Student: Here is the target, a carrier domain-containing protein from Chloroflexota: MDRTKELTNFVESELAKGRKSNIKPDDDLLSEGIIDSLGILQLVSFIEEKFNIQVDDEDVVLENFQSIASLNNFLSAK
And here is the starting binder, a nanobody: QVQLVESGGGLVQAGGSLRLSCAASGSISRFGVMGWYRQAPGKQRELVAAISGSGLTLYADSVKGRFTLSRDNAKNTVYLQMNSLKPEDTAVYYCNVIRDVEYWGQGTQVTVSS

Backbone model:
């Protein structure tokens, strides 16, 4: 299931809050400061509520949260 | 709207412990990220700890191993157990809930004497 649009909308509206728009799937969310550790927790909360997918502590790694594309791939494997 | 009530602050000697509580009231389908910030005089407010609805936690480096954040979803309450307190932990501690918007408590004073 492709969740790229929903993830992008959440990151732009709730985490970036207008500071960054037109986020592309491969944009590096972490190194550009678009999300930080608290933002990851907010994103996890959104994912669990919106998609009914449990995100465990061991899933919270750079590879999974580095970009919208990486996150979408991780969620598709769940 | 969500309303937040903090409690448990006070004066304690260095090395001591305190337990802060934050009860959330109001209508929310699930708690967003709940947590604690603190602000010492002359300093900017900083994140201390945060917890997701499912219990995933985040701690500031300065408090790791000393503070434990837990969540009781049945009571809409989070608890911050603060052990091995240091004078540098002295601050007003604010409870915070973030879902669509941020909600803040009034703050509770923690004073750690040397």
């Amino acid at each position: 299931m492709d969740r790229t649009k929903e993830l992008t909308n959440f990151v732009e509206s709730e985490l970036a809050k207008g500071r960054k728009s037109n986020i592309k799937p491969d944009d590096d969310l972490l190194s550009e400061g678009i999300i930080d550790s608290l933002g990851i927790l907010q994103l996890v909360s959104f994912i669990e509520e919106k998609f009914n997918i449990q995100v465990d502590d061991e899933d919270v790694v750079l590879e999974n949260f580095q970009s919208i594309a990486s996150l979408n791939n991780f969620l598709s494997a769940k | 709207q969500v309303q937040l009530v903090e409690s448990g602050g006070g004066l304690v000697q260095a090395g001591g412990s305190l337990r802060l509580s934050c009860a959330a009231s109001g209508s929310i389908s699930r708690f967003g990220v709940m947590g604690w910030y603190r602000q010492a005089p002359g300093k900017q407010r900083e994140l201390v700890a945060a917890i997701s609805g499912s219990g995933l936690t985040l701690y500031a480096d300065s408090v790791k191993g000393r503070f434990t954040l837990s969540r009781d979803n049945a009571k809409n309450t989070v608890y911050l157990q603060m052990n091995s307190l240091k004078p540098e932990d002295t601050a007003v501690y604010y409870c915070n809930v973030i879902r669509d918007v941020e909600y803040w408590g009034q703050g509770t004073q923690v004073t750690v004497s040397s």
Where do they meet?

Tutor: At a mostly helical site. Numbering runs sequentially along each chain, not by an antibody scheme. The binder's Val33 in CDR1, Leu56 and Leu58 in CDR2, and Ile98 in CDR3 cover a patch that includes target Leu38, Leu41, Gln42, Val44 and Val60. Binder Ser54 hydrogen-bonds to target Glu48, Arg99 forms a salt bridge with target Glu49, and Asp100 lies near the like-charged target Glu14. Every structure and outcome here is computed, not measured.

Student: Would the p.Ser54Lys, p.Leu56Ile design bind less well than the start?

Tutor: Yes, far less well, by prediction. No reliable pose remains. Lysine might seem suited to target Glu48, but it replaces a short hydrogen-bonding serine, while isoleucine reshapes a packing residue. Either could be responsible.

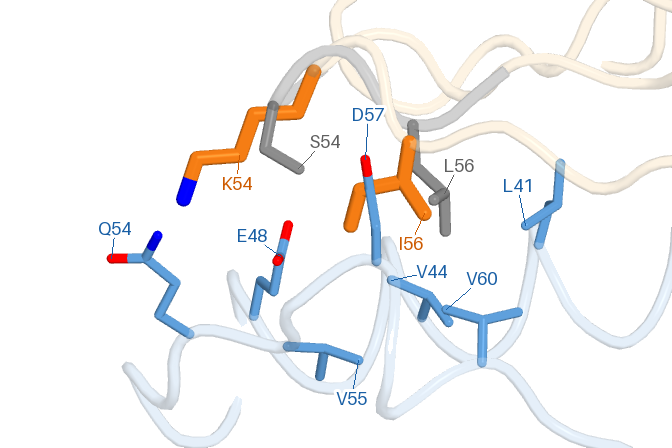
Mutations p.Ser54Lys and p.Leu56Ile near target Leu41, Glu48 and Val60, with old side chains gray, new ones orange and target residues blue. Dashes in these pictures mark polar contacts in a single prediction; only those that persist from model to model count as bonds in the text.

Student: Does the design with p.Ser52Arg, p.Gly53Arg and p.Ser54Asn hold on more tightly?

Tutor: Seemingly not; its predicted grip loosens greatly, leaving its placement uncertain. Binder Ser52 only grazes target Leu41, and Gly53 has no steady partner. Crowding this loop or losing the Ser54 hydrogen bond may be the cause.

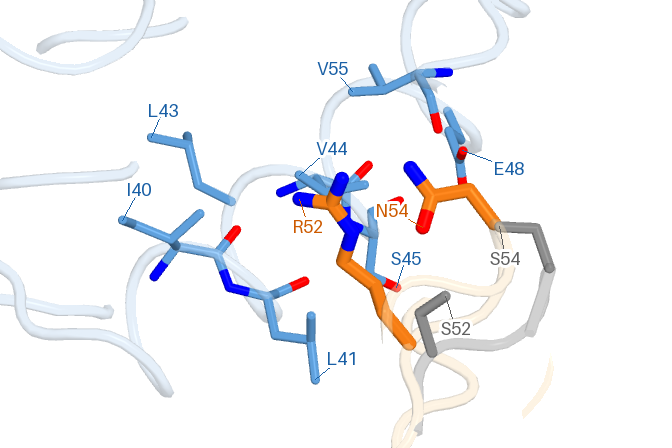
Mutations p.Ser52Arg and p.Ser54Asn laid onto the earlier pose, near target Leu41, Val44 and Glu48.

Student: Does p.Ala50Ile outperform the current lead at binding?

Tutor: No, it is predicted to underperform badly, with no dependable pose. Binder Ala50 just reaches target Leu38 and Leu41, so there is probably little room for a larger side chain, even a hydrophobic one.

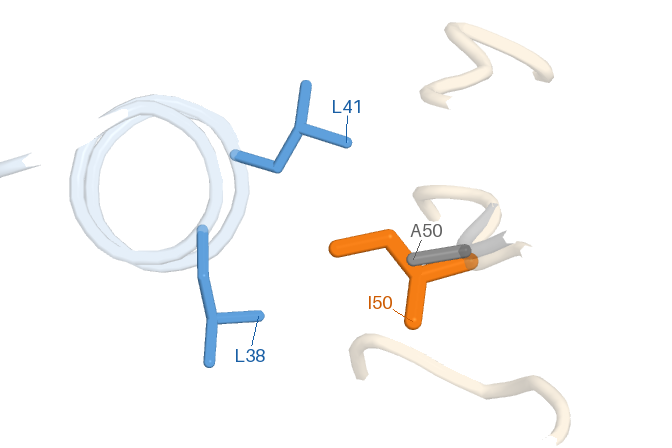
Mutation p.Ala50Ile beside target Leu38 and Leu41.

Student: Is binding diminished with p.Ile51Leu and p.Leu56Ile?

Tutor: Yes, predicted binding is diminished and the pose is unresolved. Binder Ile51 brushes target Leu41, which Leu56 packs against. Both swaps preserve hydrophobicity but move a branch, suggesting that shape matters.

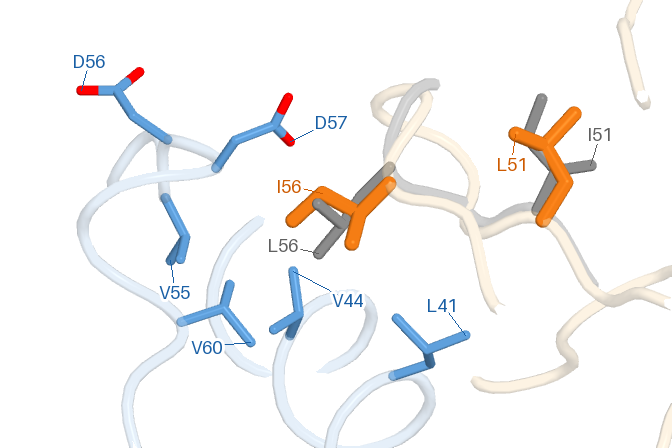
Mutations p.Ile51Leu and p.Leu56Ile near target Leu41, Val44 and Val60.

Student: Would the design with p.Ser29Val, p.Leu56Ile and p.Asp100Asn bind less well?

Tutor: No, it is expected to bind better, and all three mutations enter the current lead. Binder Ile56 rests against target Val55 and Val60, while Val29, like the serine, makes no lasting contact. Neutral Asn100 skims target Glu14, plausibly relieving repulsion, and binder Phe31 gains a backbone hydrogen bond to target Ser45. No single mutation can take the credit.

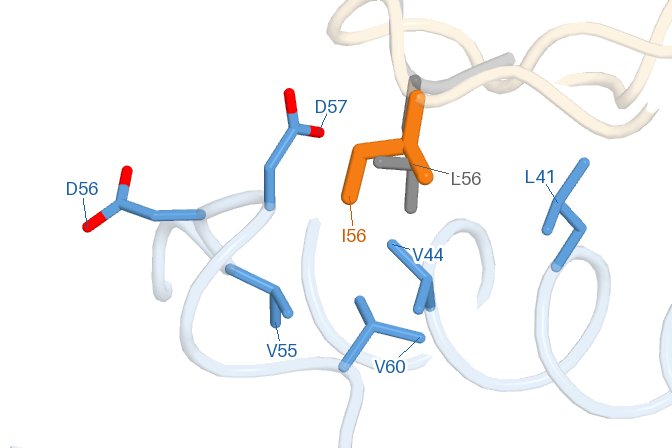
Mutation p.Leu56Ile near target Leu41, Val55 and Val60.

Student: Does the design with p.Ser54Lys, p.Ile98Asn and p.Arg99Tyr hold on more tightly?

Tutor: Seemingly not; its modelled grip is far looser, without a credible pose. This puts three interactions at risk together: the hydrogen bond to target Glu48, the packing against Gln42 and the salt bridge with Glu49.

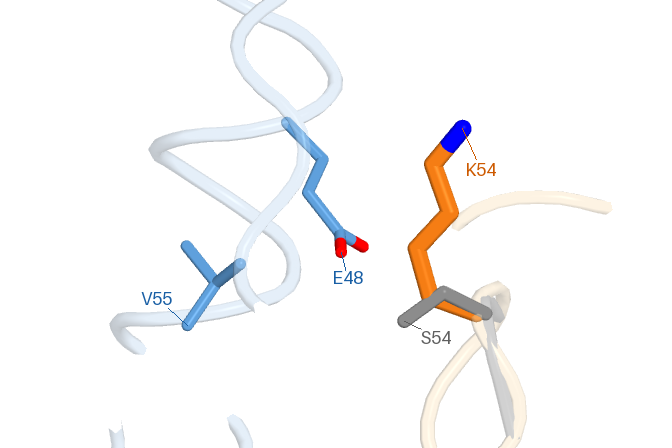
Mutation p.Ser54Lys laid onto the earlier pose, near target Glu48 and Val55.

Student: Does p.Thr57Ser outperform the current lead?

Tutor: No, they are predicted to perform alike, so the lead stays. Binder Thr57 has no steady contact and serine only brushes target Leu41, so the methyl group seems dispensable.

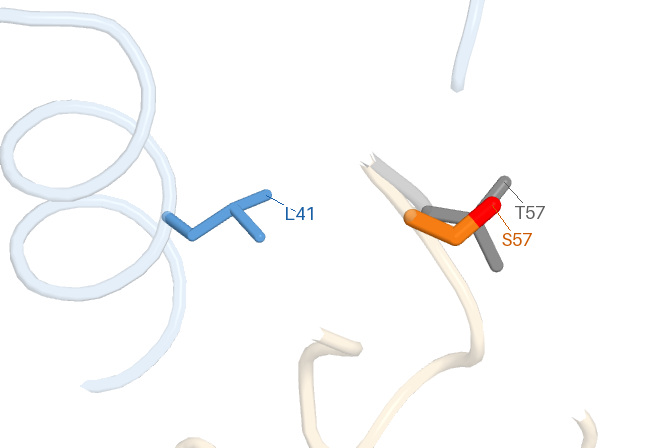
Mutation p.Thr57Ser beside target Leu41.

Student: Is binding diminished with p.Phe31Tyr, p.Gly32Pro and p.Glu102Leu?

Tutor: Yes, sharply diminished in the prediction, which finds no convincing pose. In the lead, Phe31 lies against target Glu49, while Gly32 and Glu102 graze target Ser45 and Lys17 respectively. Proline might distort the backbone that hydrogen-bonds to Ser45, but its effect is not isolated.

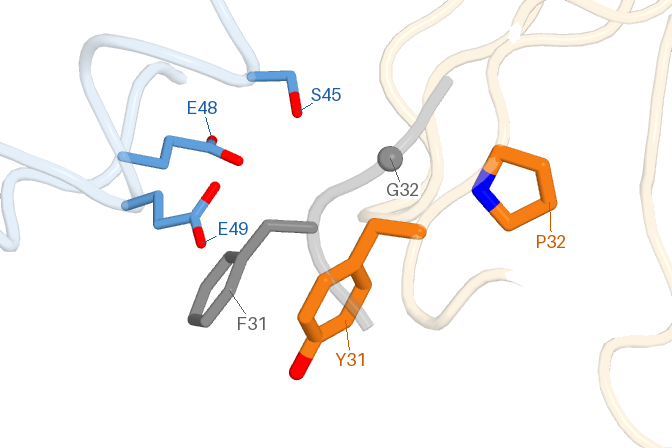
Mutations p.Phe31Tyr and p.Gly32Pro near target Ser45, Glu48 and Glu49.

Student: Would the design with p.Ser52Arg, p.Ser54Asn and p.Arg99Leu bind less well?

Tutor: Yes, it is computed to bind far less well and cannot be placed reliably. Arginine brings bulk and charge where binder Ser52 lightly meets the target helix. The hydrogen-bond partner of target Glu48 also changes, and leucine cannot keep the salt bridge to Glu49.

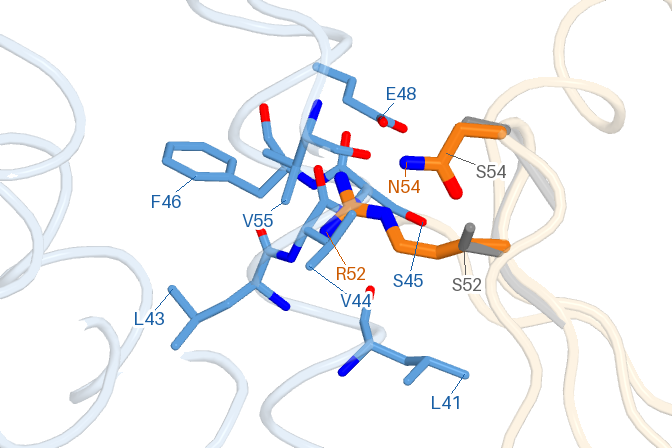
Mutations p.Ser52Arg and p.Ser54Asn laid onto the earlier pose, near target Val44, Ser45 and Glu48.

Student: Does the p.Ser52Ile, p.Thr57Ser design hold on more tightly?

Tutor: Seemingly yes; predicted binding improves, and both mutations join the lead. Binder Ile52 packs against target Leu41, Val44 and Ser45, which serine hardly reaches. Since p.Thr57Ser alone makes little difference, isoleucine probably supplies the gain by filling a largely nonpolar gap.

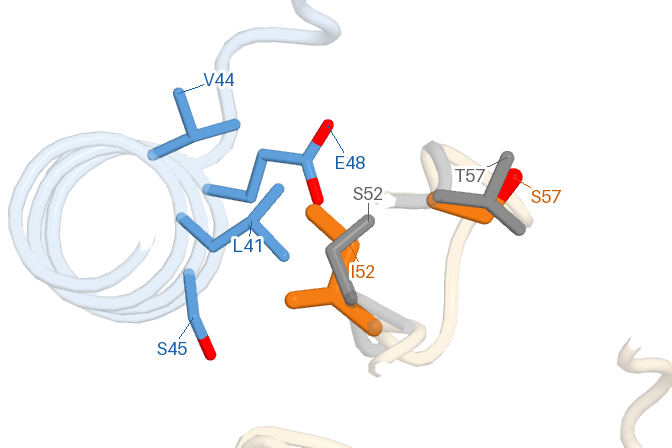
Mutations p.Ser52Ile and p.Thr57Ser near target Leu41, Val44 and Ser45.

Student: Does p.Ile56Gly outperform the current lead?

Tutor: No, it underperforms severely in the prediction, with no settled pose. Binder Ile56 now leans on target Leu41. Glycine removes that hydrophobic cover and may also make the loop floppier.

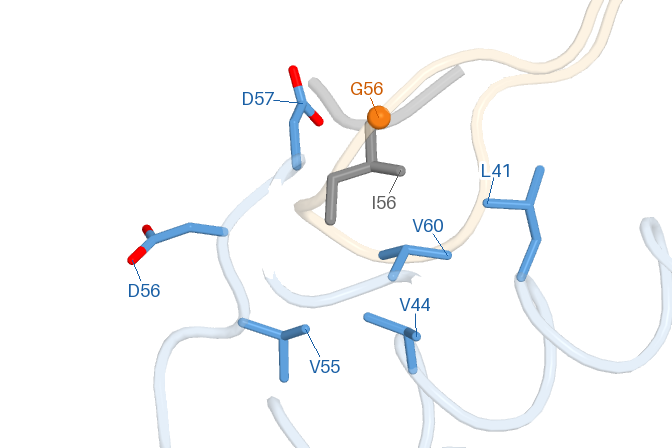
Mutation p.Ile56Gly laid onto the earlier pose, near target Leu41, Val44 and Val60.

Student: Is binding diminished with p.Gly32Leu, p.Ile51Met and p.Leu58Val?

Tutor: Yes, computed binding is greatly diminished and the pose is doubtful. Binder Gly32 and Ile51 make only glancing contacts, whereas Leu58 covers target Ser37 and Leu41. Valine may fall short there, or leucine at 32 may crowd target Ser45.

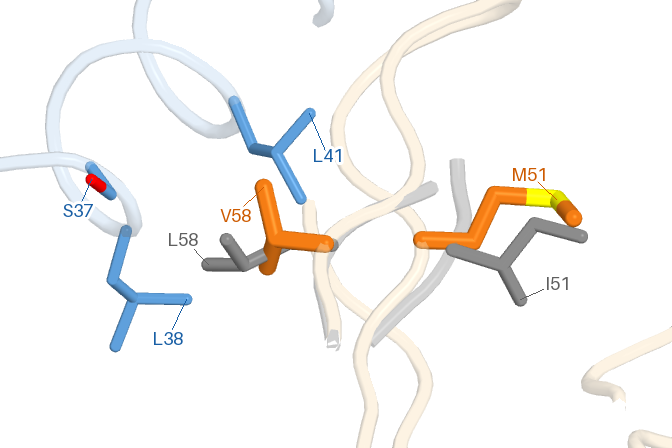
Mutations p.Ile51Met and p.Leu58Val laid onto the earlier pose, near target Ser37, Leu38 and Leu41.

Student: Would the p.Ile52Arg, p.Ile56Phe design bind less well?

Tutor: Yes, far less well as modelled, and no clear pose emerges. Both binder isoleucines press on target Leu41. A charged chain and a rigid ring probably cannot reproduce their joint fit.

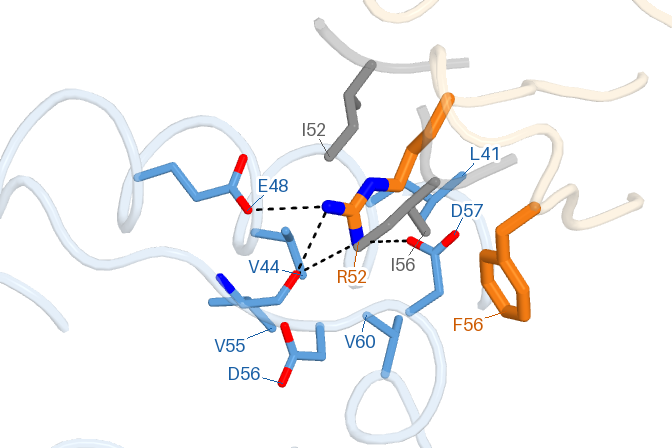
Mutations p.Ile52Arg and p.Ile56Phe near target Leu41, Val44 and Val60.

Student: Does the p.Ser54Lys, p.Leu58Asn design hold on more tightly?

Tutor: Seemingly not; its predicted grip loosens and the pose changes. Where binder Ser54 bonds to target Glu48, Lys54 instead lies against Glu58 and Val61, with a backbone-to-backbone hydrogen bond to Val60. Binder Asn58 trades leucine's packing for contact with target Asp36 and hydrogen bonds to Ser37. These new bonds apparently do not repay what is lost.

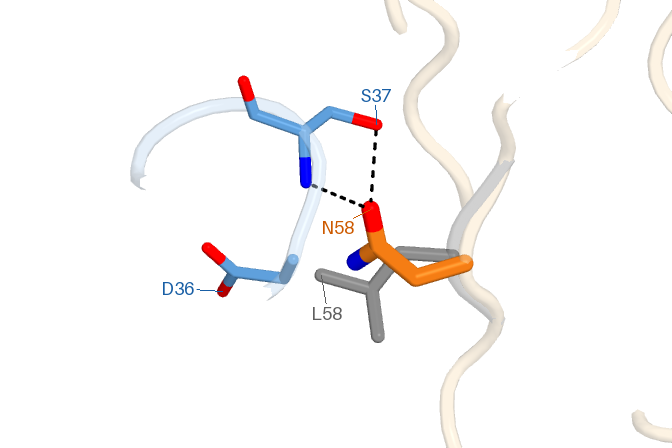
Mutation p.Leu58Asn near target Asp36 and Ser37, with the old binder laid onto the new pose.

Student: Does the design with p.Ile52Ser, p.Ile56Phe and p.Ser57Ala outperform the current lead?

Tutor: No, it is expected to fall far behind, lacking a trustworthy pose. Binder Ser57 has no steady partner, so the likelier causes are shrinking Ile52 and enlarging Ile56, both of which cover target Leu41.

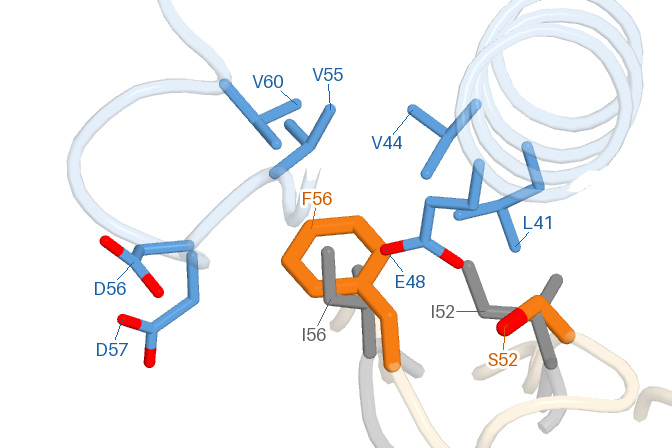
Mutations p.Ile52Ser and p.Ile56Phe near target Leu41, Val44 and Val60.

Student: Is binding diminished with p.Ile56Tyr?

Tutor: Yes, predicted binding drops steeply, with no firm placement. Tyrosine's broad, polar-tipped ring may not fit where isoleucine meets target Leu41. Together with the glycine result, this suggests a need for a medium-sized aliphatic side chain.

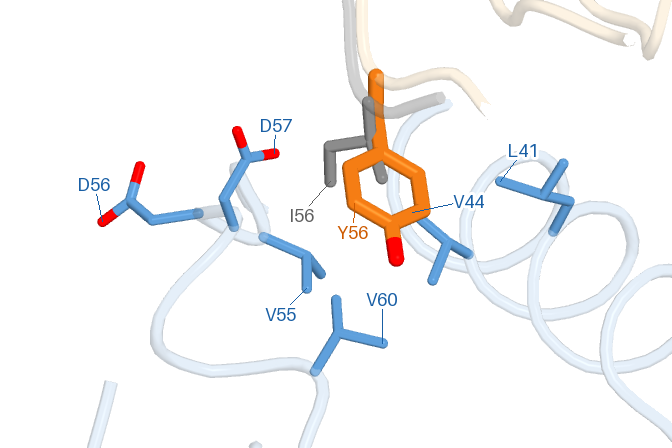
Mutation p.Ile56Tyr near target Leu41, Asp57 and Val60.

Student: Would p.Ala50Trp bind less well than the current lead?

Tutor: Yes, far less well, by prediction, and its pose is undetermined. Like isoleucine earlier, tryptophan probably overfills the space between binder position 50 and target Leu38 and Leu41.

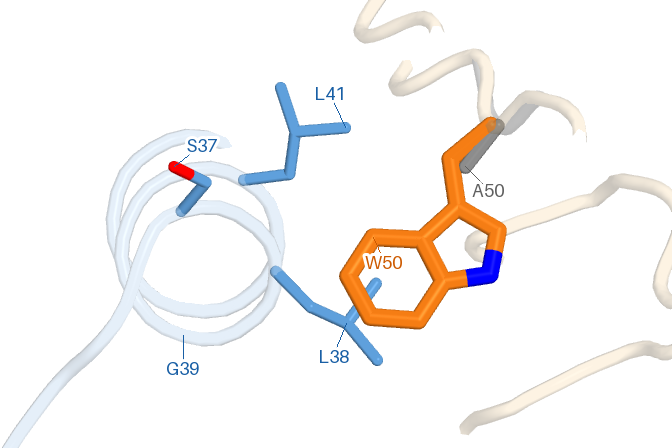
Mutation p.Ala50Trp laid onto the earlier pose, near target Leu38 and Leu41.

Student: Does the p.Ile52Arg, p.Asn100Asp design hold on more tightly?

Tutor: Seemingly not; its computed grip weakens greatly, with no reliable pose. It gives up isoleucine's packing on the target helix and restores a negative charge that previously sat near target Glu14. Every design with Arg52 fares poorly, though always alongside other mutations.

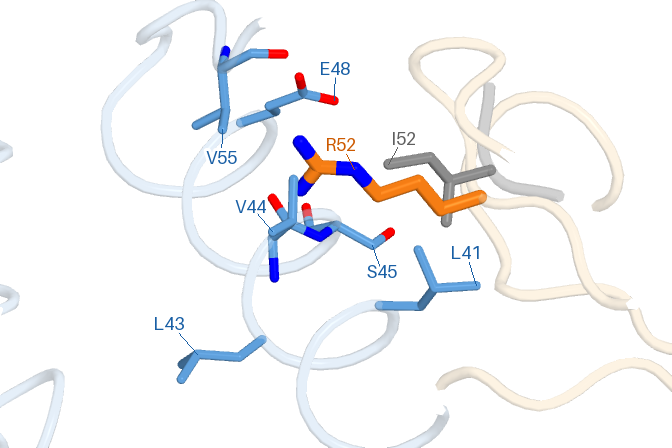
Mutation p.Ile52Arg laid onto the earlier pose, near target Leu41, Val44 and Ser45.

Student: Does p.Gly53Arg outperform the current lead?

Tutor: Yes, it is predicted to outperform, and becomes the lead. Glycine has no steady contact, whereas Arg53 just reaches target Glu48. Binder Phe31 gains packing against that glutamate and Ile56 against target Asp57, while Leu58 loses its packing on target Leu41. Charge attraction may help, but so light a contact does not fully explain the gain.

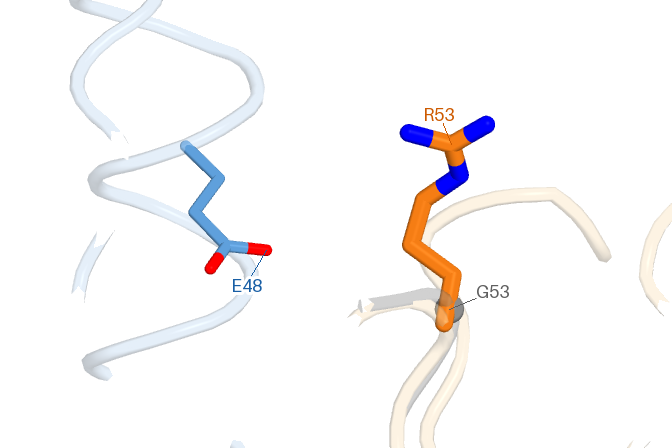
Mutation p.Gly53Arg beside target Glu48.

Student: Which design comes out best overall?

Tutor: That one, carrying p.Ser29Val, p.Ser52Ile, p.Gly53Arg, p.Leu56Ile, p.Thr57Ser and p.Asp100Asn. It is predicted to bind far better than the start, through a confidently modelled interface. Its sequence is: QVQLVESGGGLVQAGGSLRLSCAASGSIVRFGVMGWYRQAPGKQRELVAAIIRSGISLYADSVKGRFTLSRDNAKNTVYLQMNSLKPEDTAVYYCNVIRNVEYWGQGTQVTVSS

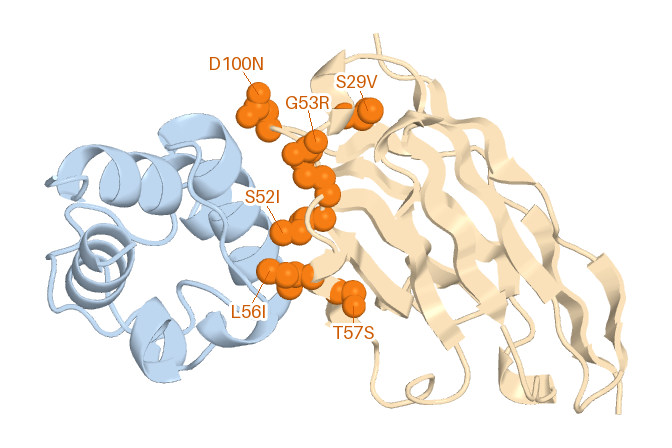
The final complex, with the target pale blue, the binder pale orange and side chains that differ from the start as orange spheres.

Student: So what does this target want from a binder?

Tutor: The predictions favor aliphatic side chains over the patch around target Leu38, Leu41, Val44 and Val60, supplied by binder Val33, Ile52, Ile56, Leu58 and Ile98. At the acidic edge, they favor Arg99 paired with target Glu49 and Arg53 near target Glu48. Binder Phe31 lies against both glutamates and hydrogen-bonds through its backbone to target Ser45. A neutral residue at binder position 100 may also help.

On the binder, the clearest things to avoid are bulk at 50 and glycine or tyrosine at 56. Arginine at 52, phenylalanine at 56 and replacements of Gly32, Ser54, Leu58 or Arg99 also look unfavorable, although those predictions come only from combined mutations.